# Mutating a minibinder against 5-hydroxyisourate hydrolase

The target was 5-hydroxyisourate hydrolase.

Target sequence: MNTVSTHILDATSGAPATGVAVTLSADGTPLASGVTDADGRIGSFGDGPLEPGTYTLTFATGEYFDARGVESFYPEVVVTFRIPDGDRHFHVPLLLSPYAYSTYRGS

Starting binder sequence: SILDRFEEVLKGLSEEKQEIFYRVARRIIDSGDFTEEEEVIGFAKLVEVLRVSQAVDEYKENQ

This is the structural model for those sequences.
Amino acid sequence: MNTVSTHILDATSGAPATGVAVTLSADGTPLASGVTDADGRIGSFGDGPLEPGTYTLTFATGEYFDARGVESFYPEVVVTFRIPDGDRHFHVPLLLSPYAYSTYRGS
Amino acid sequence: SILDRFEEVLKGLSEEKQEIFYRVARRIIDSGDFTEEEEVIGFAKLVEVLRVSQAVDEYKENQ
């Protein structure tokens, strides 16, 4: 049973990025979505485990910065990753700033 | 500590950006979402993001 979470930290302020819409997709088909909470987190996407495959998280970061009056470069951030066969949790965090971002895998 | 390994790398950042690094790094550590290896990766990537932010700030200051 595989699950996915995310955590967005705003590297401009050092604070969590609250209110960012994030969509999980497979093969271009939206499967689930969420909005980051006060800690900048979405703890899980959808109601059940994810099959092995290739998935995409789309982070609506442009809207986040627009709402705050901050000029930014990326209208959204898109991260594609693999979920293998198994029973794992995959944490896909985002370190976000207006002109750069970084992601890596957590557990 | 693991953060001590980044001290030299951080010297290229302004004091403001160094403070942001430690604040975000503390959240990464306290989250419990990462192994030690994953934390190191996250810290390196955080430095990268902060260097870009600083370069943009410096460009704007010289306009």

All structures and binding outcomes here were predicted by computation, and none came from an assay.

## 1. Ile20 and Ile28

With lysine in place of Ile20 and valine in place of Ile28, both in binder helix 2, predicted binding came out weaker than for the starting sequence. Ile20 had rested against target Ala11, while Ile28 had grazed target Leu9, Leu95 and Tyr104. The variant could not be placed reliably, so lost hydrophobic contact was only a plausible cause. Neither mutation was kept.

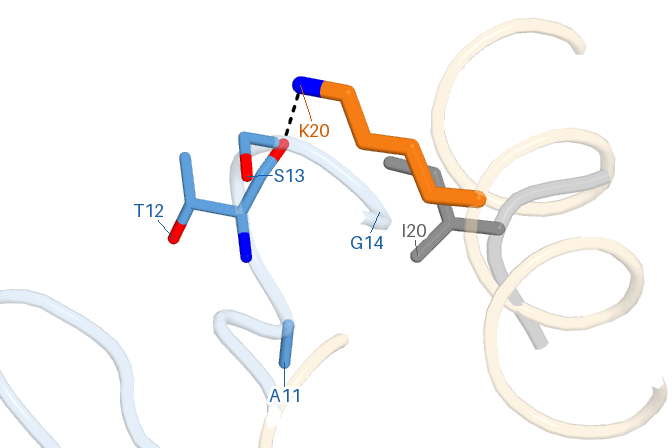
Lysine in place of binder Ile20 near target Ala11 to Gly14, with the old side chain gray, the new one orange and target residues blue. The close-ups each come from a single predicted structure, whose polar contacts are dashed; a bond that most other predictions lack is treated as absent in the text.

## 2. Phe34 and Glu38

Threonine in place of Phe34 came with aspartate in place of Glu38, and predicted binding stayed put. In the binder's loop, Thr34 gave up the ring's packing against target His91, Pro93, Tyr104 and Gly106. In helix 3, Asp38 lost the salt bridge to target Arg105 but added a hydrogen bond to the backbone of target Ser107. Gains may have offset losses, and the parent sequence remained unchanged.

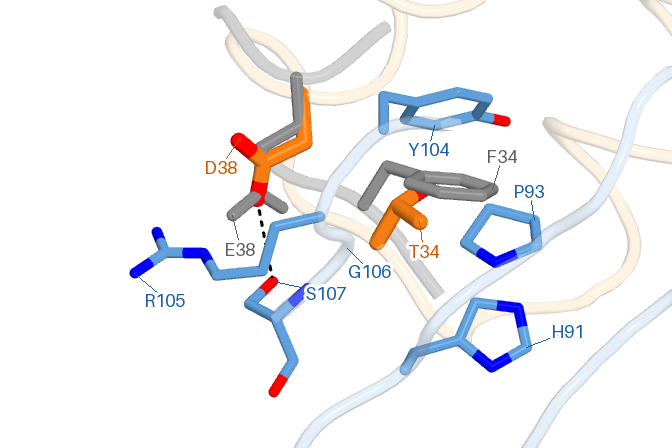
Threonine in place of binder Phe34 and aspartate in place of Glu38, with target His91, Pro93 and Tyr104 to Ser107.

## 3. Asp33

The predicted effect of tyrosine in place of Asp33, judged against the parent sequence, was neutral. This loop position lost its salt bridge to target Arg41 and hydrogen bond to target His91, but the ring lay against target His89, His91 and Ser107, and the backbone hydrogen bond to Ser107 survived. Packing apparently substituted for polar contacts. The mutation was not carried forward.

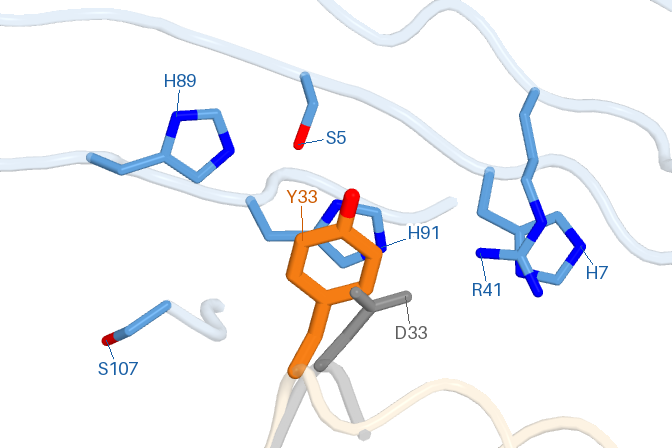
Tyrosine in place of binder Asp33, with target Arg41, His89, His91 and Ser107.

## 4. Arg27 and Phe34

For lysine in place of Arg27 plus aspartate in place of Phe34, predicted affinity improved. Lys27 touched target Leu9 and Pro16, as arginine had. Asp34 traded broad aromatic packing for a hydrogen bond to target Tyr104, which it still lay against. A carboxylate suits a tyrosine hydroxyl, though the contributions of the two mutations could not be separated. This variant became the parent sequence.

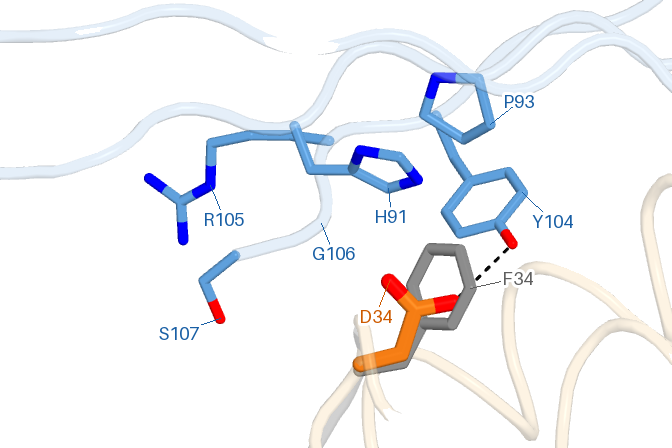
Aspartate in place of binder Phe34, with target His91, Pro93 and Tyr104 to Ser107.

## 5. Gly12 and Lys27

In the variant with glutamate in place of Gly12 and threonine in place of Lys27, the binder's modelled hold was stronger. Position 12, in helix 1, had no lasting target contact either way. Thr27 kept target Leu9 but lost Pro16, and binder Val56 settled against target Tyr99. These contacts explained little, although replacing glycine may have steadied the helix. Both mutations were kept.

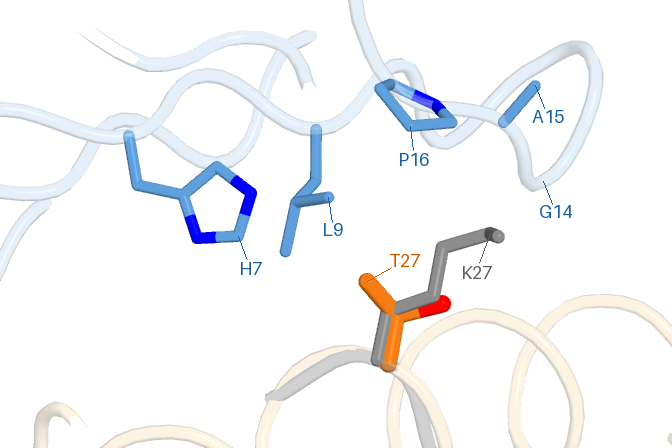
Threonine in place of binder Lys27, with target Leu9, Ala15 and Pro16.

## 6. Gly42 and Leu50

The variant with glutamate in place of Gly42 and tyrosine in place of Leu50 was predicted to engage the target far less strongly than the parent sequence. In helix 3, Gly42 had skimmed target Leu95 and Tyr104, and Leu50 had sat against target Ala11. No dependable bound structure emerged, but either larger side chain could have crowded the interface. Both were dropped.

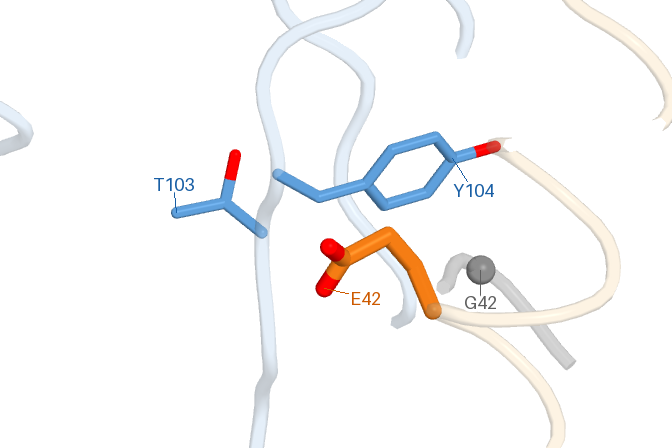
Glutamate in place of binder Gly42, laid onto the parent sequence's pose, with target Thr103 and Tyr104.

## 7. Ser31 and Lys45

With glutamine in place of Ser31 and serine in place of Lys45, predicted binding came out far weaker. Gln31, in helix 2, reached target Arg41 and His91, while Ser45, in helix 3, swapped packing on target Ser102 for a hydrogen bond. Binder Asp33 and Asp34 lost packing against target His91 and Tyr104, respectively. A disturbed loop or the missing lysine could have been responsible, and the parent sequence stood.

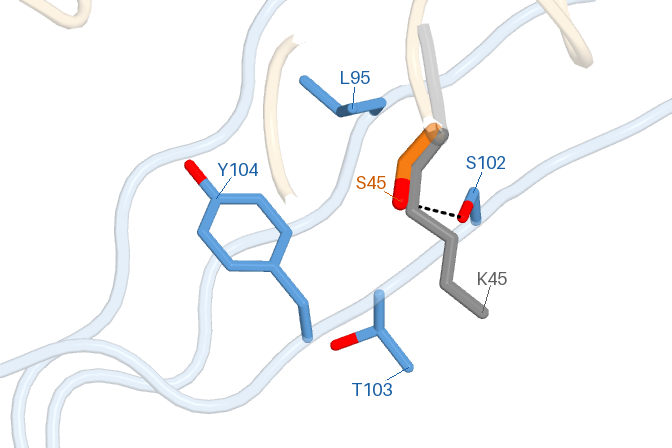
Serine in place of binder Lys45, with target Leu95 and Ser102 to Tyr104.

## 8. Lys45

Tyrosine in place of Lys45 was tried alone, and predicted binding went down sharply. The ring kept lysine's contact with target Ser102 and added target Tyr104, so the contacts did not explain the drop. The site may have preferred a flexible, positively charged side chain. Lys45 stayed.

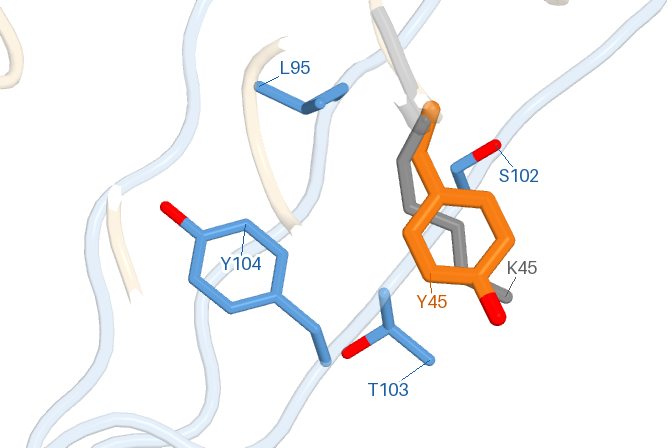
Tyrosine in place of binder Lys45, with target Leu95 and Ser102 to Tyr104.

## 9. Thr27 and Ser53

The computed effect of leucine in place of Thr27 and glutamate in place of Ser53 was an improvement in binding. Leu27 extended beyond target Leu9 to Ala15 and Pro16, a nonpolar patch suited to leucine. In helix 3, where serine had made no stable contact, Glu53 lay against target Ser97 and Tyr99, hydrogen bonding to the former and to the latter's backbone. Both mutations entered the parent sequence.

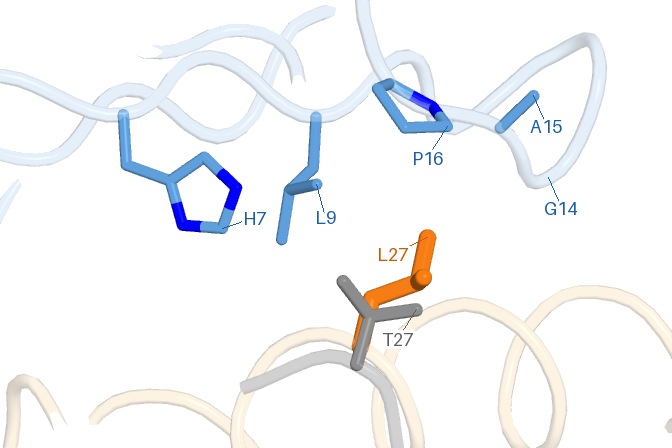
Leucine in place of binder Thr27, with target Leu9, Ala15 and Pro16.

## 10. Asp33 and Lys45

For leucine in place of Asp33 plus glutamine in place of Lys45, predicted affinity was badly compromised. Leu33 still touched target His91 but lost the hydrogen bond to it, the salt bridge to target Arg41 and the backbone bond to target Ser107. Gln45 formed hydrogen bonds to target Ser102 and the Thr103 backbone, but lacked lysine's charge. Either mutation could have hurt, and neither was kept.

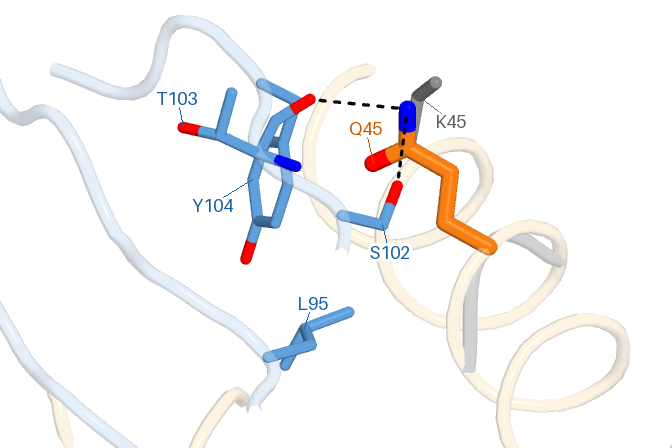
Glutamine in place of binder Lys45, with target Leu95 and Ser102 to Tyr104.

## 11. Ile28 and Asp34

In the variant with tyrosine in place of Ile28 and methionine in place of Asp34, the predicted hold was much weaker. Tyr28 kept target Leu9 and added Leu95, while Met34 stayed against target Tyr104 without the hydrogen bond. Crowding at position 28 or lost polarity in the loop may have outweighed the extra packing. The variant was discarded.

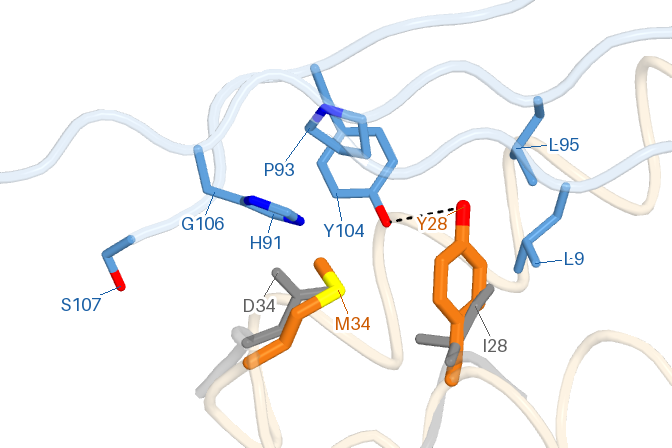
Tyrosine in place of binder Ile28 and methionine in place of Asp34, with target Leu9, His91, Leu95 and Tyr104.

## 12. Asp34 and Glu53

The variant with isoleucine in place of Asp34 and aspartate in place of Glu53 was modelled as engaging the target far less strongly. Ile34 lost target Tyr104 and only brushed His91 and Gly106. Asp53 kept the hydrogen bond to target Ser97 but no longer reached Tyr99, probably because it was one methylene shorter. Both sites had lost contacts, so neither could be singled out. The parent sequence was retained.

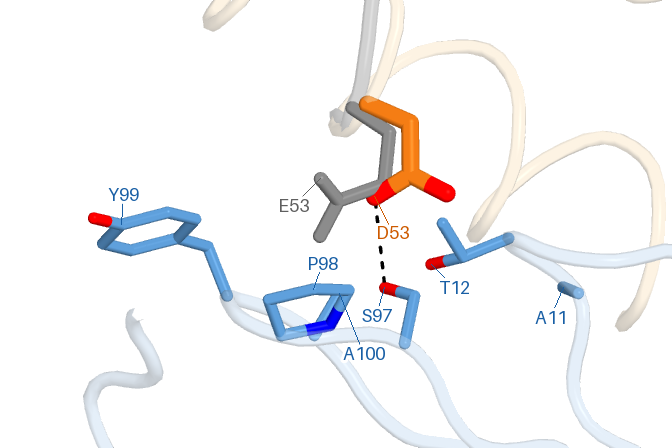
Aspartate in place of binder Glu53, with target Ser97 to Ala100.

## 13. Val24 and Lys45

With asparagine in place of Val24 and leucine in place of Lys45, computed binding came out far weaker. Asn24, in helix 2, still met target Leu9 and Gly14, perhaps at the cost of burying a polar amide. Leu45 kept target Ser102 and Tyr104 but lost Thr103. Farther along helix 3, Val49 lost target Ala100 and Tyr101, and Glu53 lost its hydrogen bond to target Tyr99. Both mutations were dropped.

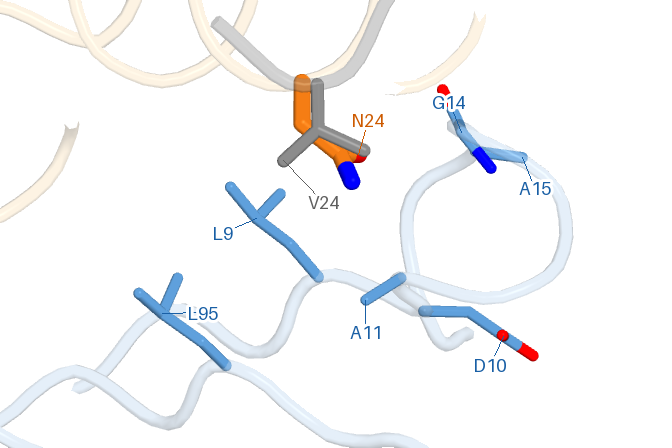
Asparagine in place of binder Val24, with target Leu9, Ala11 and Gly14.

## 14. Ala44

Glutamate in place of Ala44 was tried alone, and predicted binding went up. Neither side chain at this helix 3 position made a persistent target contact, so the interface offered no direct explanation. An effect on the binder's own stability or overall charge was possible. Glu44 joined the parent sequence.

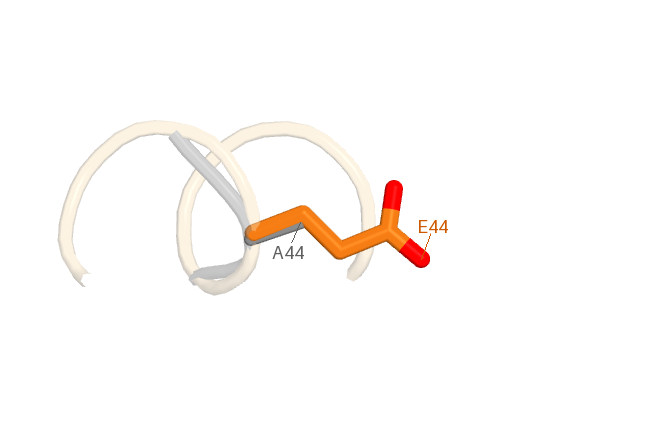
Glutamate in place of binder Ala44, with no target residue near enough to be drawn.

## 15. Val24 and Asp34

The predicted effect of isoleucine in place of Val24 and asparagine in place of Asp34 was neutral. Ile24 kept target Leu9 and Gly14 and added Ala11, whereas Asn34 lost the hydrogen bond to target Tyr104 and made only glancing contacts. A gain may have cancelled a loss, or both mutations may have mattered little. Neither was adopted.

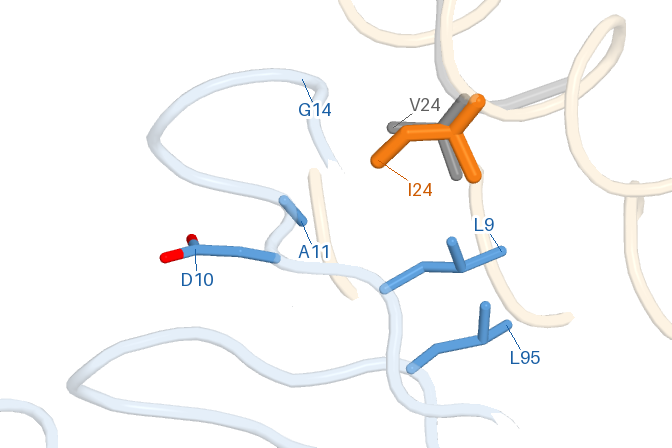
Isoleucine in place of binder Val24, with target Leu9, Ala11 and Gly14.

## 16. Asp34 and Lys45

For phenylalanine in place of Asp34 plus threonine in place of Lys45, predicted affinity was compromised. Phe34 recovered its original packing against target His91, Pro93, Tyr104 and Gly106, but gave up the Tyr104 hydrogen bond. The short Thr45 hydrogen bonded to target Ser102, where lysine had lain along Ser102, Thr103 and Tyr104. The restored ring apparently could not cover these losses, and the parent sequence stood.

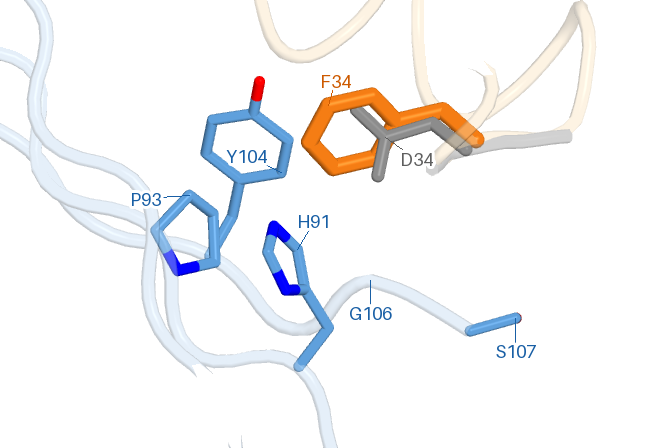
Phenylalanine in place of binder Asp34, with target His91, Pro93, Tyr104 and Gly106.

## 17. Glu53

In the variant with serine in place of Glu53, the binder's predicted hold was weaker. The hydrogen bonds and packing with target Ser97 and Tyr99 disappeared, and binder Val49 lost target Ala100. This single reversal showed that Glu53 contributed in its own right, probably by spanning a gap that serine could not. Glutamate was retained.

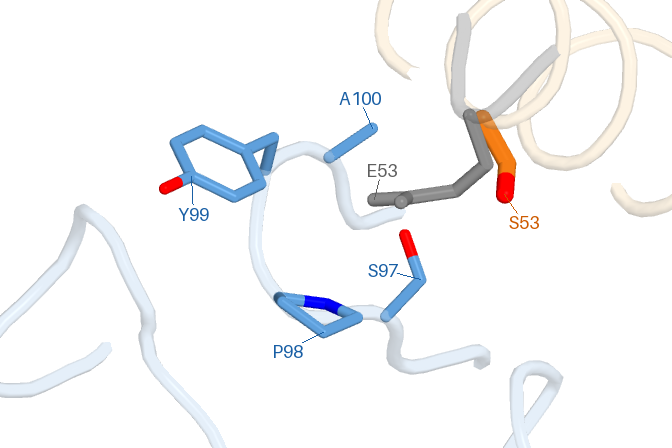
Serine in place of binder Glu53, with target Ser97 to Ala100.

## 18. Asp33 and Glu53

The variant with tyrosine in place of Asp33 and glutamine in place of Glu53 was predicted to engage the target less strongly. Tyr33 again traded side-chain polar contacts for packing, here against target Ser5, His89, His91 and Ser107. Gln53 lost glutamate's hydrogen bonds, and binder Lys60 lost its own to target Tyr99. Since Tyr33 alone had been neutral, albeit in an earlier parent sequence, Gln53 was the likelier cause. Neither was kept.

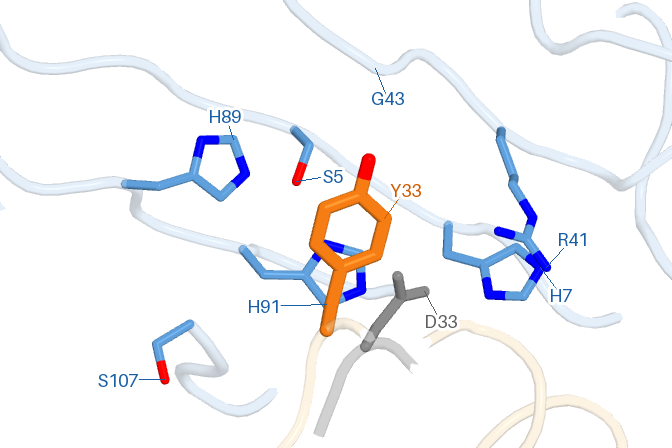
Tyrosine in place of binder Asp33, with target Ser5, Arg41, His89, His91 and Ser107.

## What the predictions favored

The best design was variant 14, predicted to bind far better than the start and with a confidently modelled interface. It carried glutamate in place of Gly12, Ala44 and Ser53, leucine in place of Arg27, and aspartate in place of Phe34.

Final binder sequence: SILDRFEEVLKELSEEKQEIFYRVARLIIDSGDDTEEEEVIGFEKLVEVLRVEQAVDEYKENQ

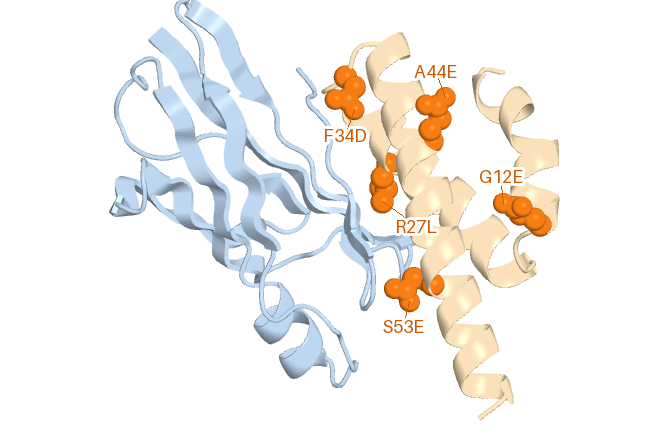
The whole final complex, with the target pale blue, the binder pale orange and side chains that differ from the start as orange spheres.

On helix 2, the predictions favored aliphatic side chains: binder Ile20, Val24, Leu27 and Ile28 together covered target Leu9, Ala11 and Gly14 to Pro16. Around the loop they favored polar partners, with binder Asp33 meeting target Arg41, His91 and Ser107, Asp34 meeting target Tyr104, and Glu38 meeting target Ser107. This region had some latitude, since tyrosine was tolerated at 33 and the benefit of Asp34 was never isolated.

Helix 3 showed the clearest preferences: lysine at 45, lying along target Ser102 to Tyr104, and glutamate at 53, apparently for both its reach and its carboxylate, at target Ser97 and Tyr99. Every variant that replaced either was predicted to bind more weakly. Binder Ile41 packed against target Tyr104, binder Val49, Val52 and Val56 covered target Tyr99 to Tyr101, and binder Lys60 formed a salt bridge with target Glu71. Outside the direct contacts, glutamate was favored at 44.

The predictions argued chiefly against replacing Lys45 or Glu53. More tentatively, because those mutations came in pairs, they also disfavored polar side chains at binder positions 20 and 24, aliphatic ones at 33 and 34, and added bulk at 28, 42 and 50.